# Designing an antibody Fv against a HicA family toxin

The target is a bacterial HicA family toxin from a type II toxin-antitoxin system.

Target sequence: MGRRRVLSGAEVCETLRSQGFVEVRRRGSHVVMQKRTGGTTVTVPVPDHDELKAGTLASIIRQSGLSKDLFFKANR

Starting Fv, with each chain numbered sequentially: VH: QVQLQESGAGLVKPSETLSLTCGVAGGSISDYNWSWIRQPPGKGLEWIGEIAEGGFTYYNPSLKSRVTISVDTSKSQFSLKLSSVTAADTAVYYCARVYNEYDSSDYFDYWGQGTLVTVSS VL: DIQMTQSPSILSASVGDRVTITCRASQSVLSYLAWYQQKPGKAPTLVIYDATSLQSGVPSRFSGTESGTEFTLTISSLQPDDFATYYCQQSDYTPFTFGQGTKLEIK

Predicted starting complex, target first:
């Protein structure tokens, strides 16, 4: 099994943080991550769950504008 | 198996809003991500956007200010609204289910049959 | 946006031929690449995912390769059912983008 199947909200936030996102607030079970990009602000709410569903993770990655690979690299 | 069917007006006047609905049968709409893709006659495919579990949306930046995708779980439907249309928006519109996997391609595994929407005076 | 450029735009071939369709990405998309087949008046159907993996139910005469930013779809012995338009699609970056298509026609 060469692929990581499941990511936690904490792991996703760590990847977002490495790419310049910062936590700006918490709302319920979500951590709201934000990065200023070229005069606009990218905001990504991340569920603070131990296991994110594949569709939820896909949505987070899309909202971030980042390469999907960044979230699945095991050794950084 | 999952079946998707587009419905809505096939003719829309310039500057008005294109509105389509996709009915989803044979599966749970709340468990998946859903997308709209369009294809101008004789041309290639363009991804319009996606609505995810939990209601989050992401739209192609080329259309972002004009696009709204929404879901009605009680009717097992999701919809597309595209405002301020021009002749350039004439296309076959497909609804599709998004197959998401953790570290793998994201792709569209079920498609509707497509519906042509013509923007004409 | 990542540009996906297919070549050729039109390919004429005969039943039994080996054909190869090329898709080139404007930057690395790693293996996050899918191929679709579309017949006239129908929606696209998935052929290849992860650049080289064959979708369930797709004949083994179809195969995919990747090398850097270049991807290929090969049909080893063309059958009548294979005449269609083929599209590549990347899913590494949003927005998802498709190649402009390759129409495979009977010679």
């Amino acid at each position: 099994m060469g692929r990581r199947r499941v990511l936690s909200g904490a792991e996703v936030c760590e990847t977002l943080r490495s790419q310049g996102f910062v936590e700006v607030r918490r709302r319920g079970s979500h951590v709201v991550m934000q990065k200023r990009t070229g005069g606009t602000t990218v905001t990504v709410p991340v569920p603070d769950h131990d296991e994110l569903k594949a569709g939820t993770l896909a949505s987070i990655i899309r909202q971030s504008g980042l390469s999907k690979d960044l979230f699945f690299k095991a050794n950084r | 198996q999952v079946q998707l069917q587009e419905s809505g007006a096939g003719l829309v006047k310039p500057s008005e809003t294109l509105s389509l609905t996709c009915g989803v049968a044979g599966g749970s709409i709340s468990d998946y991500n859903w997308s709209w893709i369009r294809q101008p006659p004789g041309k290639g495919l363009e991804w319009i956007g996606e609505i995810a579990e939990g209601g989050f949306t992401y739209y192609n930046p080329s259309l972002k200010s004009r696009v709204t995708i929404s879901v009605d779980t009680s009717k097992s439907q999701f919809s597309l609204k595209l405002s301020s249309v021009t002749a350039a928006d004439t296309a076959v519109y497909y609804c599709a289910r998004v197959y998401n996997e953790y570290d793998s391609s994201d792709y569209f595994d079920y498609w509707g049959q497509g519906t042509l929407v013509t923007v004409s005076s | 946006d990542i540009q996906m450029t297919q070549s050729p735009s039109i390919l004429s071939a005969s039943v039994g031929d080996r054909v190869t369709i090329t898709c080139r990405a404007s930057q690395s998309v790693l293996s996050y690449l899918a191929w679709y087949q579309q017949k006239p008046g129908k929606a696209p159907t998935l052929v290849i995912y992860d650049a080289t993996s064959l979708q369930s139910g797709v004949p083994s005469r179809f195969s995919g390769t990747e090398s850097g930013t270049e991807f290929t779809l090969t049909i080893s012995s063309l059958q009548p059912d294979d005449f269609a338009t083929y599209y590549c699609q990347q899913s590494d970056y949003t927005p998802f983008t498709f190649g402009q298509g390759t129409k495979l026609e009977i010679k």

All structures and binding outcomes here are computed predictions, not experimental measurements.

## Trial 1

Is the variant with heavy D103T and light T94I predicted to bind less well than the starting sequence?

Yes, far less well. Originally, heavy Asp103 rests against target Phe72 and light Thr94 against target Arg62. The variant cannot be placed reliably, so its contacts are unknown. Either the lost charge or the bulkier isoleucine could be responsible. The starting design remains the parent sequence.

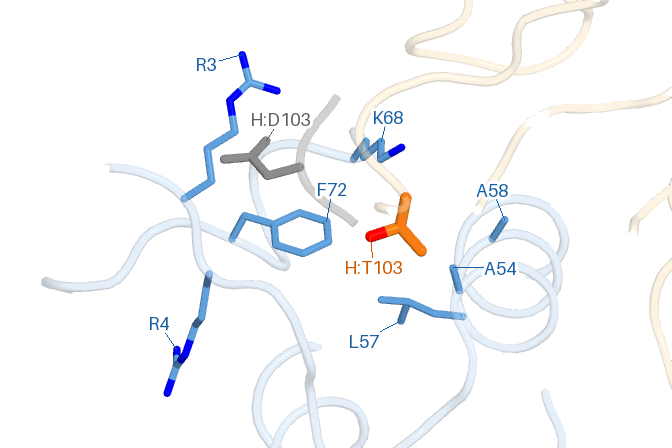
Heavy D103T laid onto the parent's pose, with the old side chain gray, the new one orange, and target residues including Arg3, Lys68 and Phe72 blue. The close-ups each come from a single predicted structure, whose polar contacts are dashed; some don't hold up in repeat predictions, and the text doesn't count them.

## Trial 2

What is the predicted effect of heavy F56I with heavy N100I on binding?

Strongly negative. In the parent, heavy Phe56 touches target Pro45, and heavy Asn100 lies along a target helix at Ala54, Gly55 and Ala58. No dependable arrangement emerges for the variant. A branched isoleucine may fit poorly against that helix, but the two changes cannot be judged separately. Both are dropped.

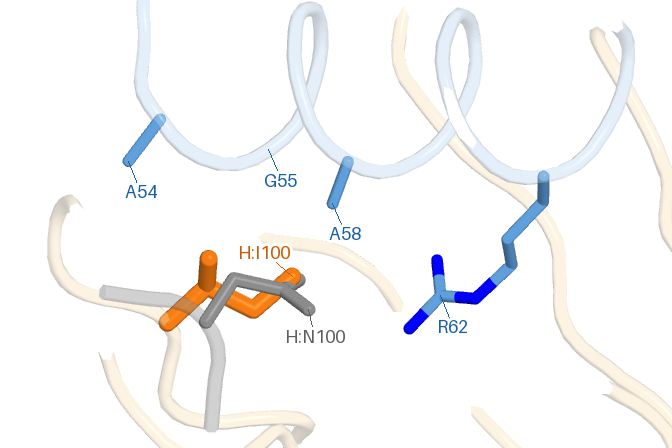
Heavy N100I beside target Ala54, Gly55, Ala58 and Arg62.

## Trial 3

Would you expect light T94E to improve, impair or maintain binding?

It is expected to impair binding severely. Light Thr94, in CDR-L3, meets target Arg62, so glutamate might seem a natural partner, yet no convincing complex forms. Arg62 already has salt bridges to heavy Glu50 and heavy Asp106, and there may be no room for another long side chain. Threonine stays.

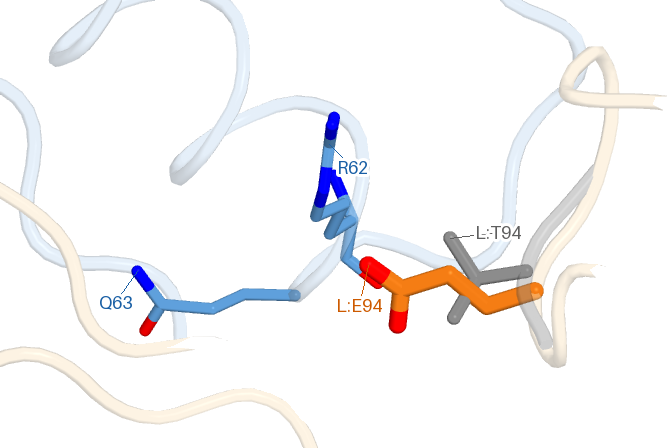
Light T94E laid onto the parent's pose, near target Arg62 and Gln63.

## Trial 4

Is the light L30S variant predicted to bind less well than the parent sequence?

No, its predicted binding is far better. Light Leu30, in CDR-L1, presents a hydrophobic side chain to the charged target Asp69. Serine keeps the contact and adds a hydrogen bond, probably a better match for a carboxylate. Elsewhere, heavy Asp103 gains a salt bridge to target Arg3, while heavy Phe56 leaves target Pro45 and heavy Asn100 leaves target Ala54. This variant becomes the parent sequence.

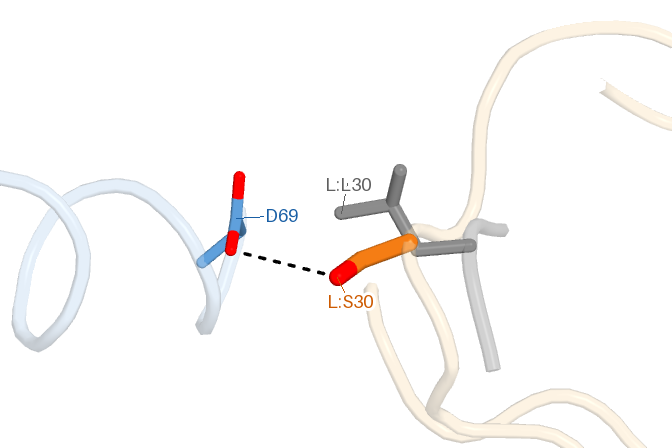
Light L30S beside target Asp69.

## Trial 5

What is the predicted effect of light D92E on binding?

Negative. Light Asp92, in CDR-L3, hydrogen-bonds to target Ser67 and the backbone of target Lys68 and Asp69. Glutamate retains some backbone bonding but loses the Ser67 bond and brings its charge close to Asp69. The bond from light Ser30 to Asp69 also disappears, as does the contact of light Tyr93 with target Leu66. The longer acid probably introduces repulsion, and it is not kept.

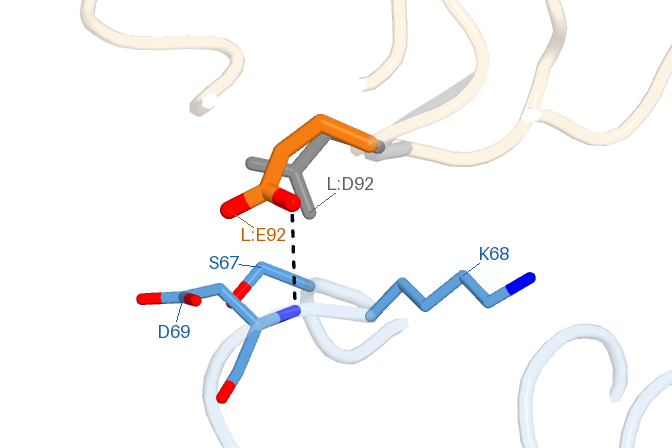
Light D92E with target Ser67, Lys68 and Asp69.

## Trial 6

Is light Y93S likely to improve, impair or maintain binding?

It is predicted to maintain it. Light Tyr93 lies against target Leu66 and Ser67, whereas serine only grazes that loop. Heavy Phe56 regains target Pro45, and heavy Asp103 loses its salt bridge to target Arg3. The aromatic ring appears dispensable, but removing it brings no clear gain, so the parent sequence stands.

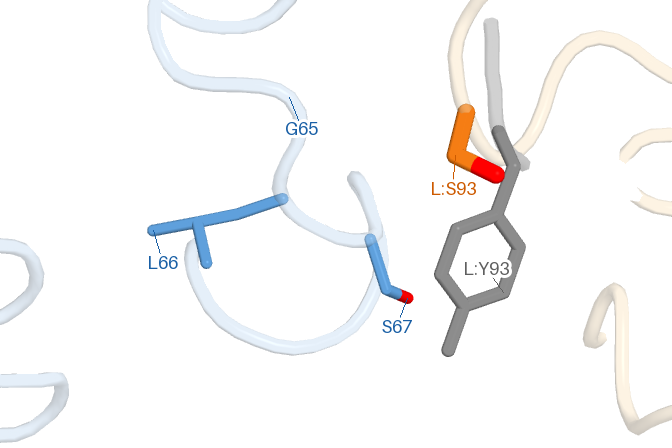
Light Y93S beside target Gly65, Leu66 and Ser67.

## Trial 7

Do light S30R and light Y32R together weaken predicted binding relative to the parent sequence?

Yes, greatly. In the parent, light Ser30 hydrogen-bonds to target Asp69, while light Tyr32 leans on target Lys68 and Asp69 and bonds to target Arg76. The variant has no trustworthy placement. Arginines could complement Asp69, but their bulk and the nearby positive charges may outweigh that attraction. Neither change can be singled out, and neither is kept.

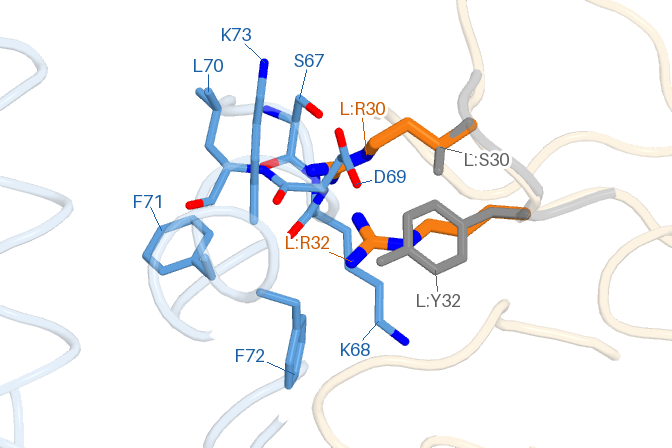
Light S30R and Y32R laid onto the parent's pose, with target Ser67 through Lys73.

## Trial 8

What effect does light T94Q have on modelled binding?

A strongly negative one. Glutamine replaces the threonine touching target Arg62, and the complex is no longer predicted with confidence. Since neutral glutamine fares poorly just as glutamate does, length is a likelier problem here than charge. The parent sequence is unchanged.

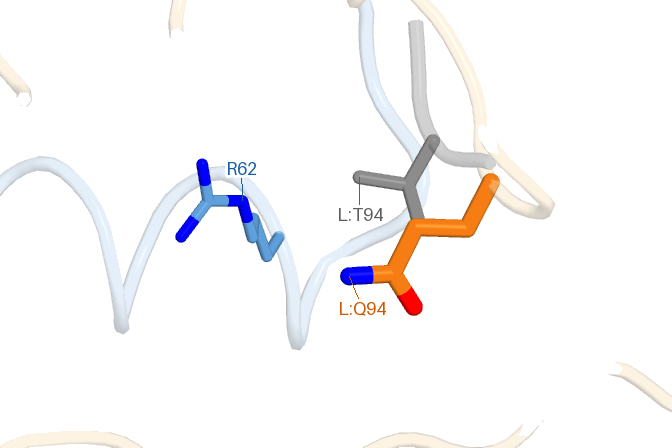
Light T94Q next to target Arg62.

## Trial 9

Would you estimate that heavy D103V with heavy S104W improves, impairs or maintains binding?

The pair sharply impairs predicted binding. In the parent's CDR-H3, Asp103 touches target Phe72 and forms salt bridges with target Arg3 and Arg76, while the backbone of heavy Ser104 bonds to target Lys68. The variant's contacts are too uncertain to read. Valine cannot form salt bridges and tryptophan may crowd the loop, so either could contribute. Both are discarded.

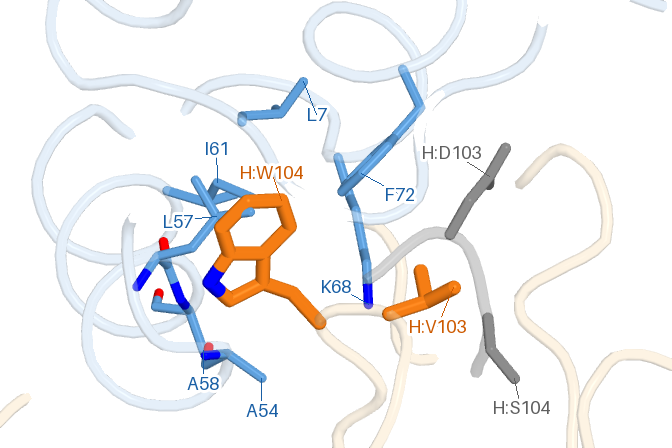
Heavy D103V and S104W laid onto the parent's pose, near target Leu57, Ile61, Lys68 and Phe72.

## Trial 10

Is the heavy N100L variant expected to bind less well than the parent sequence?

Yes, less well. Both asparagine and leucine at this CDR-H3 position touch target Ala58, so the contacts do not explain the decline. The polar amide may help the loop hold its shape, which would also fit the isoleucine variant in trial 2. Heavy Asn100 stays.

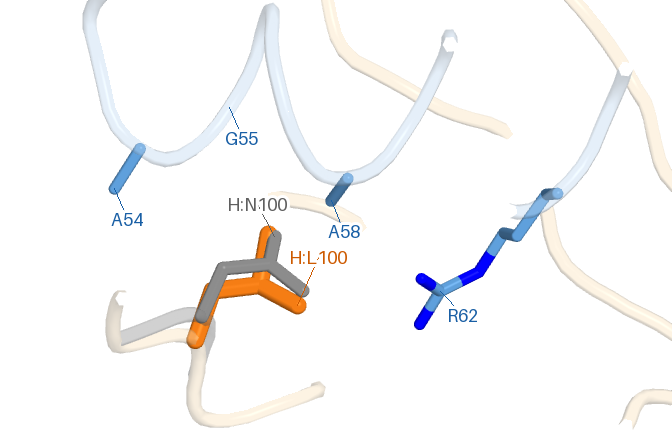
Heavy N100L with target Ala54, Gly55, Ala58 and Arg62.

## Trial 11

How do heavy S105A and light D92N together affect predicted binding?

Neutrally. Heavy Ser105 only brushes target Lys68, and alanine makes no lasting contact. Light Asn92 gives up target Ser67 but keeps the backbone bonds and adds a hydrogen bond to target Asp69, which its amide can donate. Heavy Asp103 switches a salt bridge from target Arg76 to Lys73, light Tyr32 loses Arg76, and light Tyr93 loses target Leu66. Gains and losses may cancel, and the parent sequence stands.

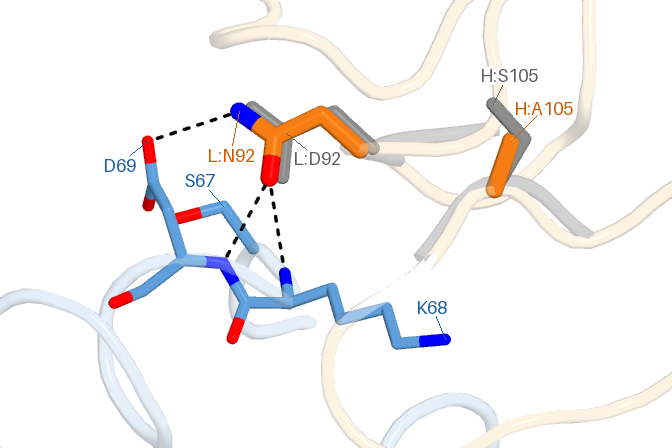
Light D92N and heavy S105A with target Ser67, Lys68 and Asp69.

## Trial 12

Should heavy E53Q with light Y93S improve, impair or maintain binding?

The prediction is that they maintain it. Heavy Glu53, in CDR-H2, has a salt bridge to target Lys53, whereas glutamine merely skims target Gly55 and Thr56. Light Ser93 again scarcely reaches the target, and heavy Phe56 picks up target Gln63. The salt bridge seems nonessential, but neither change is adopted.

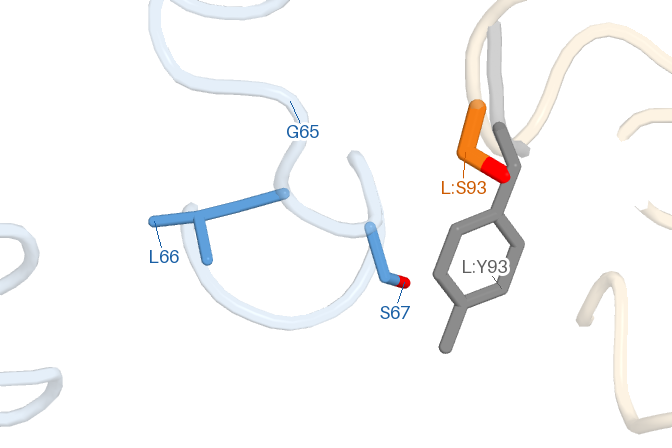
Light Y93S near target Gly65, Leu66 and Ser67.

## Trial 13

Is the light Y93Q variant predicted to bind less well than the parent sequence?

No, about as well. Tyrosine's contacts with target Leu66 and Ser67 give way to a faint touch from glutamine. As with serine, the loss seems to cost little, suggesting a tolerant position. The parent keeps light Tyr93.

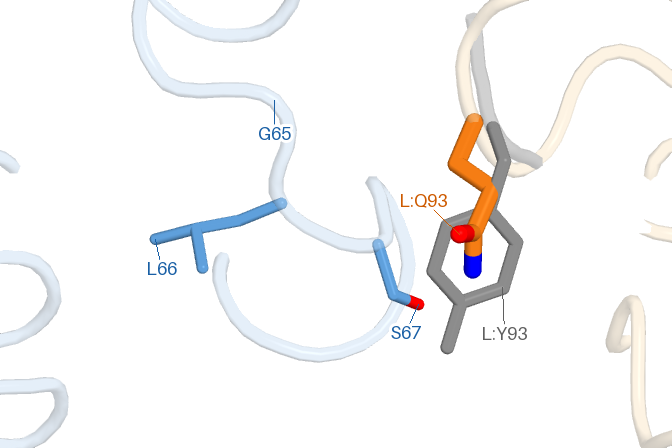
Light Y93Q beside target Gly65, Leu66 and Ser67.

## Trial 14

What is the computed effect of heavy F56R with light D92N on binding?

Positive. Heavy Phe56, in CDR-H2, hardly reaches target Ser59 and Gln63. Arginine lies against both and hydrogen-bonds to Gln63 and the backbone of target Pro45. Light Asn92 again trades its bond to target Ser67 for one to Asp69. The backbone of heavy Thr57 also gains a bond to Gln63, while heavy Tyr58, heavy Asp103 and light Tyr93 lose contacts with target Gln63, Arg3 and Leu66, respectively.

Arginine's reach and hydrogen-bond donors plausibly suit this polar patch, but neither change is tested alone, so the gain belongs to the pair. Both enter the parent sequence.

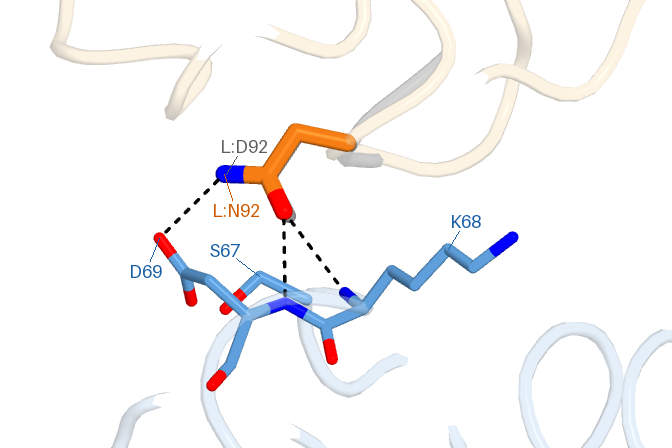
Light D92N with target Ser67, Lys68 and Asp69.

## Trial 15

Are light Y93L and light T94A together likely to improve, impair or maintain binding?

They are predicted to improve it. Light Tyr93 touches target Ser67, whereas leucine also reaches the hydrophobic target Leu66. Light Ala94 preserves threonine's contact with target Arg62, and heavy Glu50 now fits closely against that arginine. Leucine may supply a better nonpolar fit and alanine may free some space, though their contributions are not separated. Both are carried forward.

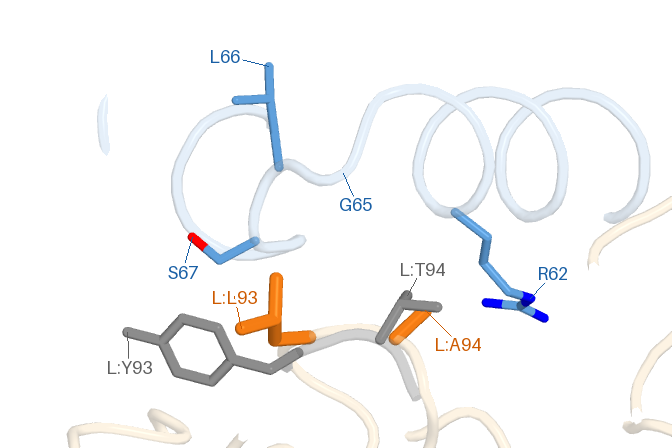
Light Y93L and T94A with target Arg62, Gly65, Leu66 and Ser67.

## The resulting design

The best design combines heavy F56R with light L30S, D92N, Y93L and T94A. It is predicted to bind far better than the start, with a confidently modelled interface.

Final sequence: VH: QVQLQESGAGLVKPSETLSLTCGVAGGSISDYNWSWIRQPPGKGLEWIGEIAEGGRTYYNPSLKSRVTISVDTSKSQFSLKLSSVTAADTAVYYCARVYNEYDSSDYFDYWGQGTLVTVSS VL: DIQMTQSPSILSASVGDRVTITCRASQSVSSYLAWYQQKPGKAPTLVIYDATSLQSGVPSRFSGTESGTEFTLTISSLQPDDFATYYCQQSNLAPFTFGQGTKLEIK

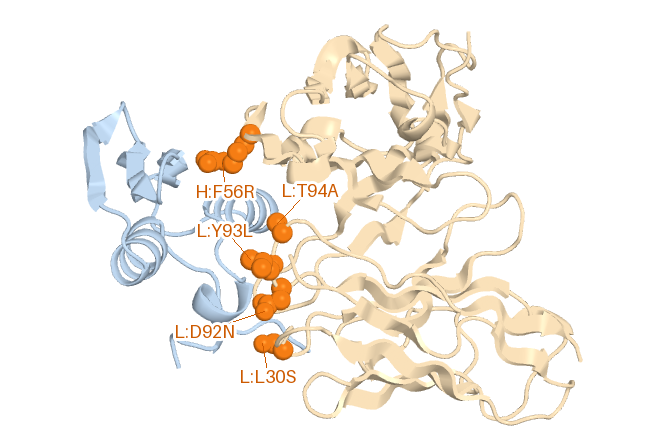
The whole final complex, with the target pale blue, the binder pale orange, and side chains that differ from the start as orange spheres.

## What this target wants from a binder

The predictions favor an interface built around target Arg62, Lys68 and Asp69. Acids at heavy 50 and 106 pair with Arg62, while heavy Asp106 and the CDR-H3 backbone hold Lys68. Aromatic heavy Tyr102 covers a patch including target Val6, Leu57 and Phe72. These three binder residues are never varied, so their importance is inferred from contacts.

Near target Asp69, the predictions favor compact, neutral hydrogen-bond donors: serine at light 30 most clearly, with asparagine acceptable at light 92. Beside target Arg62, they favor a small residue at light 94, either threonine or alanine. Arginine at heavy 56 and leucine at the tolerant light 93 each belong to a favorable pair.

They disfavor glutamate at light 92, long side chains at light 94 and leucine in place of heavy Asn100. Paired changes also argue against arginines at light 30 and 32 together, and against replacing both heavy Asp103 and Ser104 with hydrophobic residues.